The nanobody studied here covers a surface of an RNase H type-1 domain-containing protein that is formed by several strands, their neighbouring loops and a helix near the C-terminus. Every statement about binding rests on computed structures and outcomes, with no experimental measurement behind it.

Target sequence: MKVYTDGSGNGKVCYVTADGRVRIKEYENVTNNEAEYLAVLLAVKELKGNLDVYSDSQLVVQQLNRKWSIRKDRLRKYAEMIWKHCEHRRVRFYWIPREKNPAGKVLG

Starting nanobody sequence: EVQLVESGGGLVQTGDSLRLSCAASGSTGRIIVMAWFRQAPGKQRELVARVIGETFKTYADFAKVRFTISRDTAKQTVYLQMSSLRPEDTAVYYCAVLYDEEEYWGQGTQVTVSS

Modelled complex:
Amino acid sequence: MKVYTDGSGNGKVCYVTADGRVRIKEYENVTNNEAEYLAVLLAVKELKGNLDVYSDSQLVVQQLNRKWSIRKDRLRKYAEMIWKHCEHRRVRFYWIPREKNPAGKVLG
Amino acid sequence: EVQLVESGGGLVQTGDSLRLSCAASGSTGRIIVMAWFRQAPGKQRELVARVIGETFKTYADFAKVRFTISRDTAKQTVYLQMSSLRPEDTAVYYCAVLYDEEEYWGQGTQVTVSS
Repeated sequence: MKVYTDGSGNGKVCYVTADGRVRIKEYENVTNNEAEYLAVLLAVKELKGNLDVYSDSQLVVQQLNRKWSIRKDRLRKYAEMIWKHCEHRRVRFYWIPREKNPAGKVLG
Repeated sequence: EVQLVESGGGLVQTGDSLRLSCAASGSTGRIIVMAWFRQAPGKQRELVARVIGETFKTYADFAKVRFTISRDTAKQTVYLQMSSLRPEDTAVYYCAVLYDEEEYWGQGTQVTVSS
């Protein structure tokens, strides 16, 4: 199932599924990059089965695909939590342009 | 490839109502985002209303009270119900969708509101 994620530095995160589910959650005291990670974490925690996860953050996508190192401790913890939720299923992470991300239109 | 066919535009008087329709074809799955934009002469294209998924709706400020967006998922159709129309609503109204990470646009339908 395709799922689109977006996170904002004001602490709002969102996922939108291909079947039209919209989920919004707020977090306090998070950076833009932390919010982007938390949006992905929320999606993989709440949605089951195989997922194709879309984000407009190159950093999050490349770090979750293990192509970039993760130097910030909080981001590494989020990535490890995400990978743990993906252990017994196929979850793939893809980048998309911001203008093509339905989740960004929810938070916008 | 998604194709969009708009209908329902025309010439109306101040205070009238009008319903725009946009039928989408050529998708094999659910269209996640359906929207209406408008462009008046000499102005930038602007969002009127958007529906995301089945029921999550957003409106431009000028549209919040007078316009209602809705969709019929079975028909792959999005509607814009416009009421209490004013001359400043005169514009070409465009249907747009986001499907499978691509944007698709209709050719537009003219709405003209006379005083």

Residues are numbered sequentially along each chain, without antibody-specific numbering. Replacements are always in the binder, and their contact partners belong to the target. Each variant is compared with the parent sequence, the best design up to that point.

The first variant combines p.Arg30Lys in CDR1 with p.Phe56Pro in CDR2. Arg30 rests against the target's Asp19, while Phe56 covers Val22, Ile24 and Val106. The pair is predicted to harm binding severely, and no reliable complex emerges. Losing an aromatic ring from a hydrophobic patch is a plausible cause, although the replacements are not tested separately.

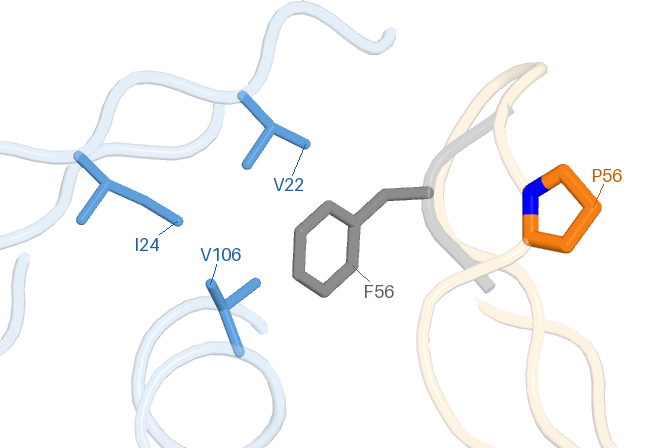
p.Phe56Pro laid onto the parent's pose near Val22, Ile24 and Val106, with the old side chain gray, the new one orange and target residues blue. Here and below, any dashes link polar atoms that lie close in one sampled model; a bond that most other predictions lack is treated as absent in the text.

Next come p.Ile32Leu in CDR1, where isoleucine contacts Tyr4, Ala18 and Pro102, and p.Glu54Val in CDR2, where glutamate only grazes Gly20. Together they are predicted to enhance affinity, and both are carried forward. Leu32 retains Tyr4 and Ala18, while Val54 lies against Gly20 and forms a backbone-to-backbone hydrogen bond with it. That closer fit may outweigh the lost contacts of position 32 with Pro102 and of binder Glu101 with Tyr54.

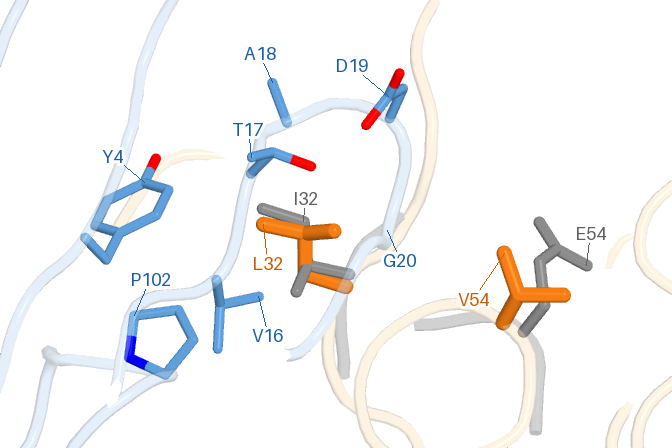
p.Ile32Leu and p.Glu54Val near target Tyr4, Ala18, Gly20 and Pro102.

In CDR3, p.Glu101Asp shortens a residue that forms a salt bridge with Lys2 and both hydrogen-bonds to and packs against Tyr4. Carrying it, the binder is expected to attach less firmly. Aspartate preserves the polar interactions but loses the packing, suggesting that the extra methylene makes a useful nonpolar contact.

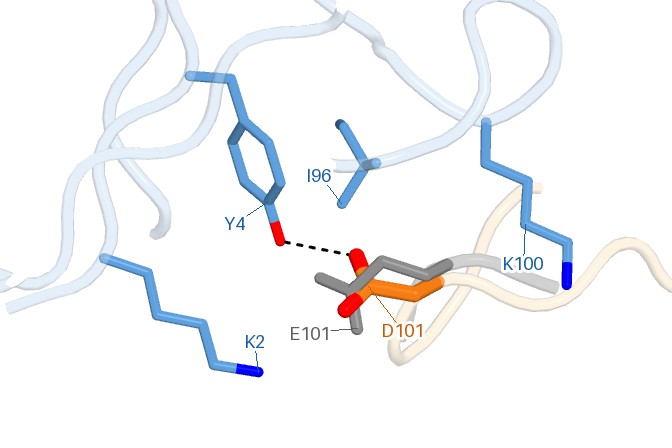
p.Glu101Asp near target Lys2 and Tyr4.

The replacement p.Arg50Asp reverses the charge of a CDR2 residue that lies against the target's Lys105, also positive. This variant is predicted to bind far less tightly than the parent sequence, with no dependable placement on the target. Arginine's long side chain may supply packing that matters more than the charge repulsion.

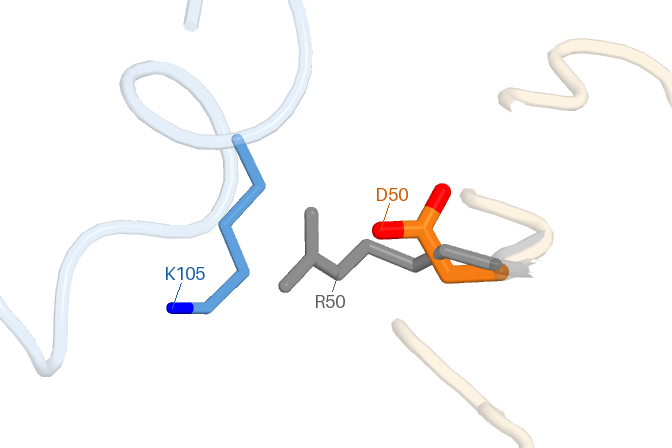
p.Arg50Asp laid onto the parent's pose beside target Lys105.

With p.Glu101Leu, a hydrophobic residue replaces the glutamate that engages Lys2 and Tyr4. The modelled grip is about the same as before, so the parent sequence stands. Leucine packs against Tyr4, Ile96 and Lys100, which may offset the loss of glutamate's polar interactions and of the neighbouring salt bridge from binder Asp100 to Lys2.

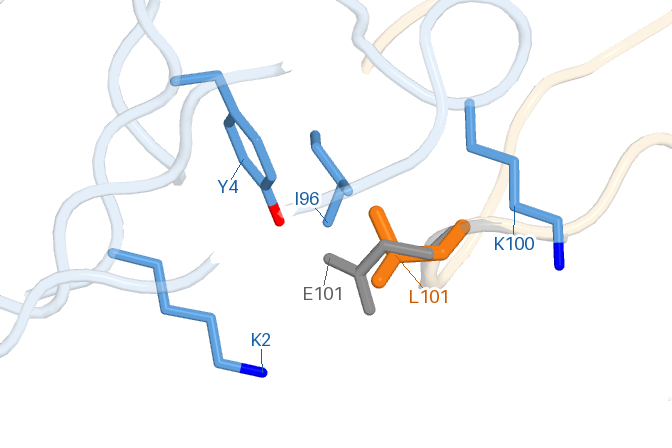
p.Glu101Leu among target Lys2, Tyr4, Ile96 and Lys100.

Another variant joins p.Arg30Lys, p.Leu32Met, p.Phe56Ile and p.Leu98Val. In the parent sequence, Arg30 contacts Asp19 and hydrogen-bonds to its backbone, Leu32 meets Tyr4 and Ala18, Phe56 covers its hydrophobic patch, and Leu98 in CDR3 lies on Lys100 and Pro102. Much weaker binding is computed, without a credible complex. Reshaping packing residues in all three loops may disrupt the fit, but no single replacement can be blamed.

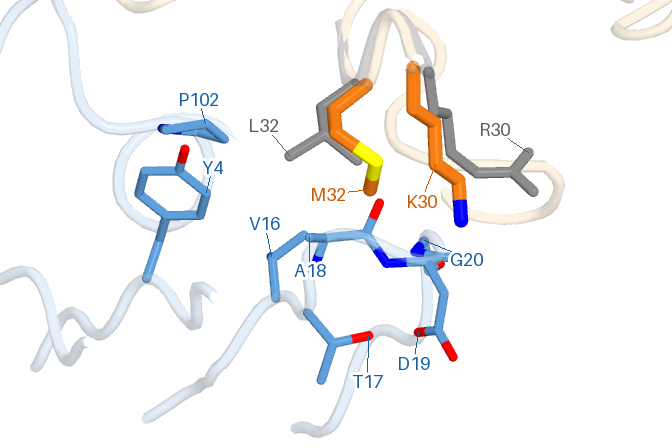
p.Leu32Met and p.Arg30Lys laid onto the parent's pose near target Tyr4, Ala18 and Asp19.

An aromatic ring takes the place of the arginine beside Lys105 in p.Arg50Tyr. The prediction is a large loss of binding, again with no trustworthy pose. Since tyrosine is bulky and uncharged, neither size alone nor relief of repulsion appears sufficient.

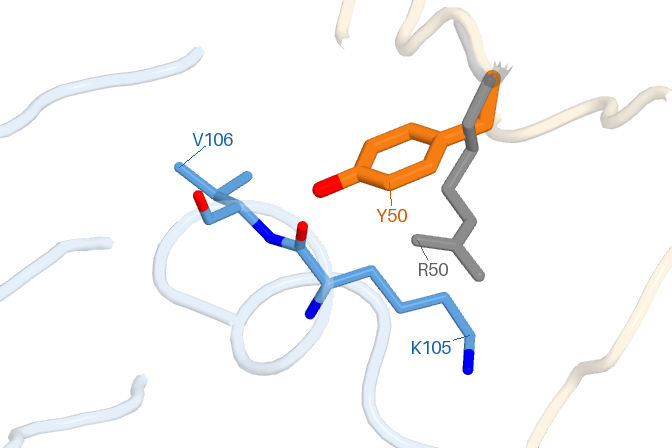
p.Arg50Tyr laid onto the parent's pose near target Lys105 and Val106.

The pair p.Leu32Phe and p.Phe56Glu alters the residues facing Tyr4 and Ala18, and Val22, Ile24 and Val106, respectively. Relative to the parent sequence, it is predicted to reduce affinity sharply, and no convincing complex forms. Phenylalanine may crowd the first site, or glutamate may bury a charge in the second.

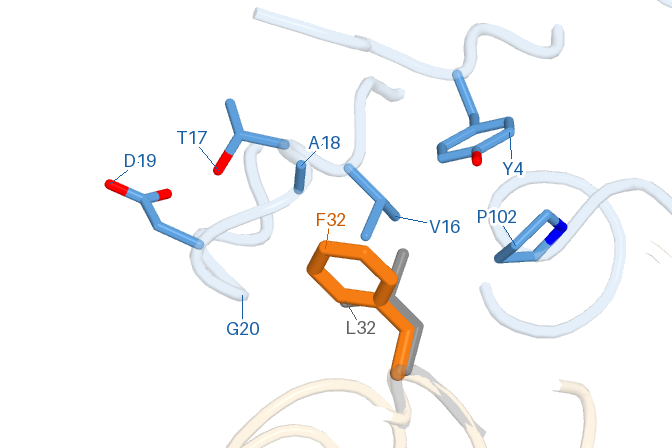
p.Leu32Phe laid onto the parent's pose near target Tyr4, Ala18 and Pro102.

The replacement p.Glu103Asp shortens a CDR3 residue that just brushes the target's Glu99. With it, the binder is expected to attach about as firmly, and the change is not retained. Aspartate gains a salt bridge with Lys100, perhaps worth little because binder Glu102 already pairs with that lysine.

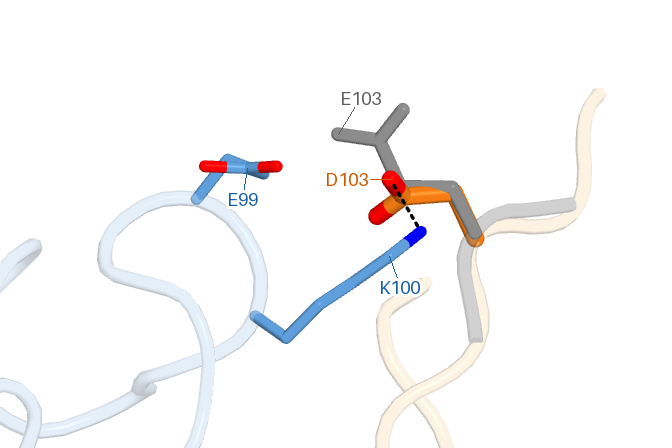
p.Glu103Asp near target Glu99 and Lys100.

In CDR2, p.Thr55Gly removes a side chain that has no persistent contact with the target. The variant is predicted to bind more tightly and becomes the parent sequence. Glycine makes no lasting contact either, so contacts do not explain the gain. Its backbone freedom may ease the turn between binder Val54 and Phe56.

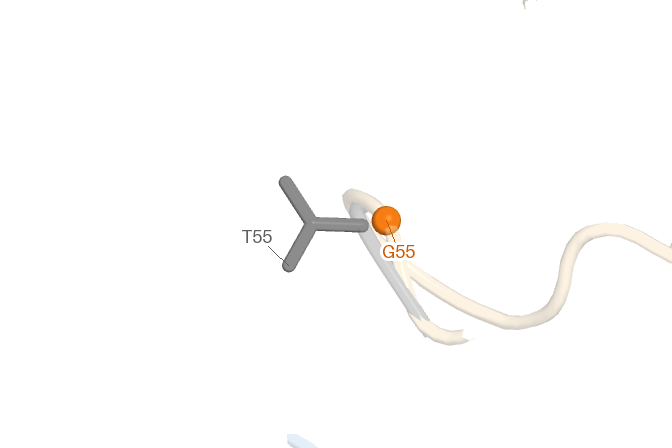
p.Thr55Gly, with no target residue close enough to be drawn.

Further along CDR2, p.Thr58Tyr enlarges a residue that lightly touches Lys105. The predicted grip is looser than before, and threonine stays. Tyrosine reaches the target's terminal Gly108, but its bulk may disturb the neighbouring fit against the helix.

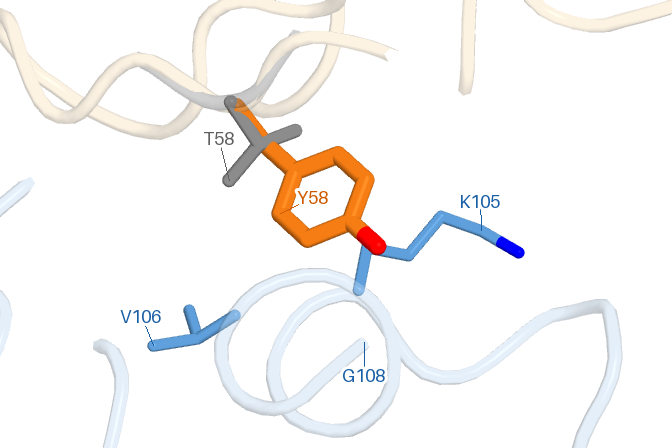
p.Thr58Tyr near target Lys105, Val106 and Gly108.

The replacement p.Arg50Glu offers Lys105 a longer acidic partner than aspartate, in place of the arginine packed against it. Computed binding is far weaker, and the binder finds no reliable position. With aspartate, tyrosine and glutamate all disfavoured, arginine's particular shape, or some role in supporting the binder's loops, may be what counts.

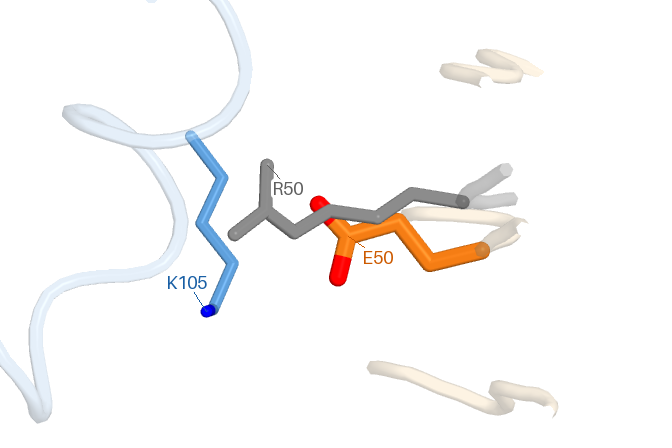
p.Arg50Glu beside target Lys105.

In CDR3, p.Asp100Tyr replaces an aspartate that forms a salt bridge with Lys2. The model suggests that this hurts binding. Tyrosine still lies against the lysine, but that packing apparently does not repay the lost charge pairing.

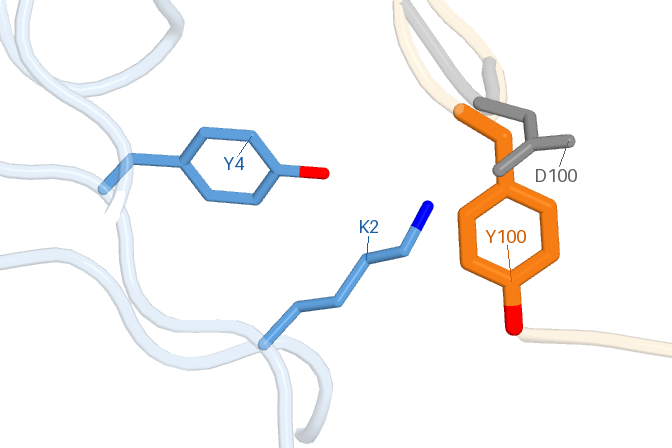
p.Asp100Tyr near target Lys2 and Tyr4.

In CDR1, p.Arg30Leu exchanges the arginine that contacts Asp19 and hydrogen-bonds to its backbone. It is predicted to enhance affinity and enters the parent sequence. Leucine keeps the packing without the hydrogen bond, so a compact nonpolar side chain may suit this loop better than a flexible charged one, despite the nearby acid.

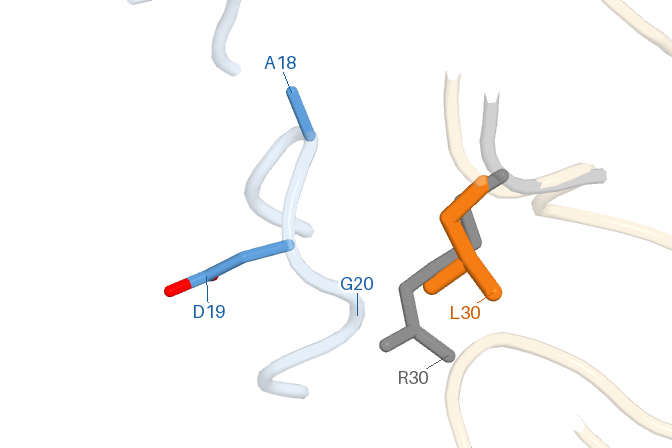
p.Arg30Leu near target Ala18, Asp19 and Gly20.

The reversion p.Leu32Ile is then combined with p.Thr58Ala. Leu32 now contacts Tyr4, Val16, Thr17, Ala18 and Pro102, while Thr58 grazes Lys105. Carrying both, the binder is expected to attach less firmly. Isoleucine loses Val16 and Thr17, alanine makes no stable contact, and binder Val54 no longer packs against Gly20. Thinner packing is a likely cause, although the two effects cannot be separated.

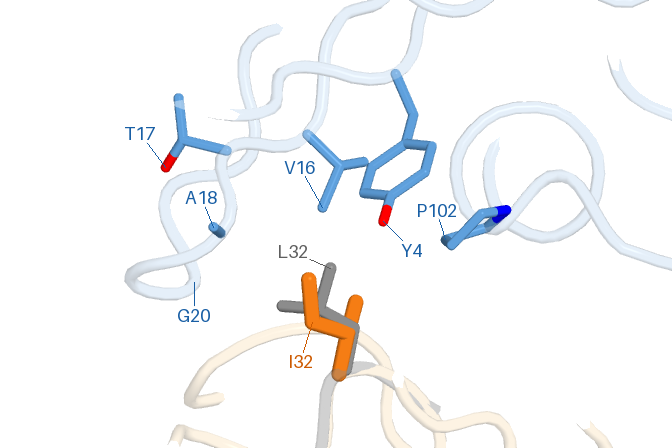
p.Leu32Ile near target Tyr4, Val16, Thr17, Ala18 and Pro102.

The replacement p.Glu101Leu recurs in the updated parent sequence, where glutamate still engages Lys2 and Tyr4. This variant is predicted to bind about as tightly and is not adopted. Leucine packs against Ile96 and Lys100, with a backbone hydrogen bond to the latter, while binder Asp100 again loses its salt bridge. The gains and losses seem to balance.

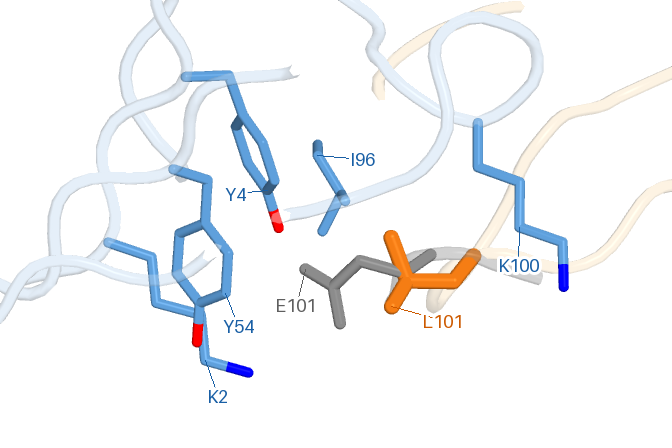
p.Glu101Leu near target Lys2, Tyr4, Ile96 and Lys100.

A further variant combines p.Lys57Thr in CDR2 with p.Glu101Leu, p.Glu102Lys and p.Glu103Asp in CDR3. Lys57 has no lasting target contact, Glu101 engages Lys2 and Tyr4, Glu102 pairs with Lys100, and Glu103 skims Glu99. The predicted grip is tighter than before, and all four are kept. Leu101 rests on Ile96, Asp103 takes over the salt bridge to Lys100, and Thr57 and Lys102 make no persistent contact. Because p.Glu101Leu and p.Glu103Asp were each about neutral alone, the gain may come from the other replacements or from the combination.

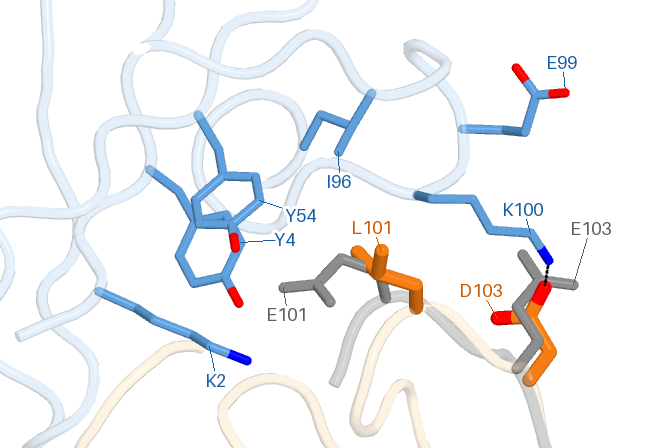
p.Glu101Leu and p.Glu103Asp near target Lys2, Tyr4, Ile96, Glu99 and Lys100.

This variant is the best design overall, with a confidently modelled interface and predicted binding far stronger than at the start.

Final nanobody sequence: EVQLVESGGGLVQTGDSLRLSCAASGSTGLILVMAWFRQAPGKQRELVARVIGVGFTTYADFAKVRFTISRDTAKQTVYLQMSSLRPEDTAVYYCAVLYDLKDYWGQGTQVTVSS

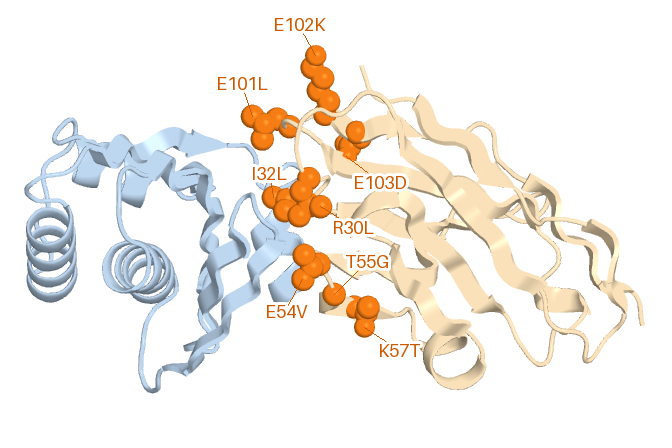
The final complex, with the target pale blue, the binder pale orange and side chains that differ from the start as orange spheres.

For this target, the predictions favour a largely nonpolar interface. In CDR1, binder Leu30 sits against the target's Asp19, Leu32 against Tyr4, Val16, Ala18 and Pro102, and Val33 against Pro102 and Lys105. In CDR2, Ile52 meets Val16, Lys105 and Val106, Val54 pairs its backbone with Gly20, and aromatic Phe56 covers Val22, Ile24 and Val106. Position 50 favours arginine despite the adjacent Lys105, and position 55 favours glycine. In CDR3, Leu98 packs on Lys100 and Pro102, position 101 accepts glutamate towards Lys2 and Tyr4 or leucine towards Ile96, and an acid at 102 or 103 pairs with Lys100.

The predictions argue against acids or tyrosine at binder position 50, tyrosine at 58 or 100, and aspartate at 101. Replacing Phe56 also appears risky, although it is only ever changed alongside other residues.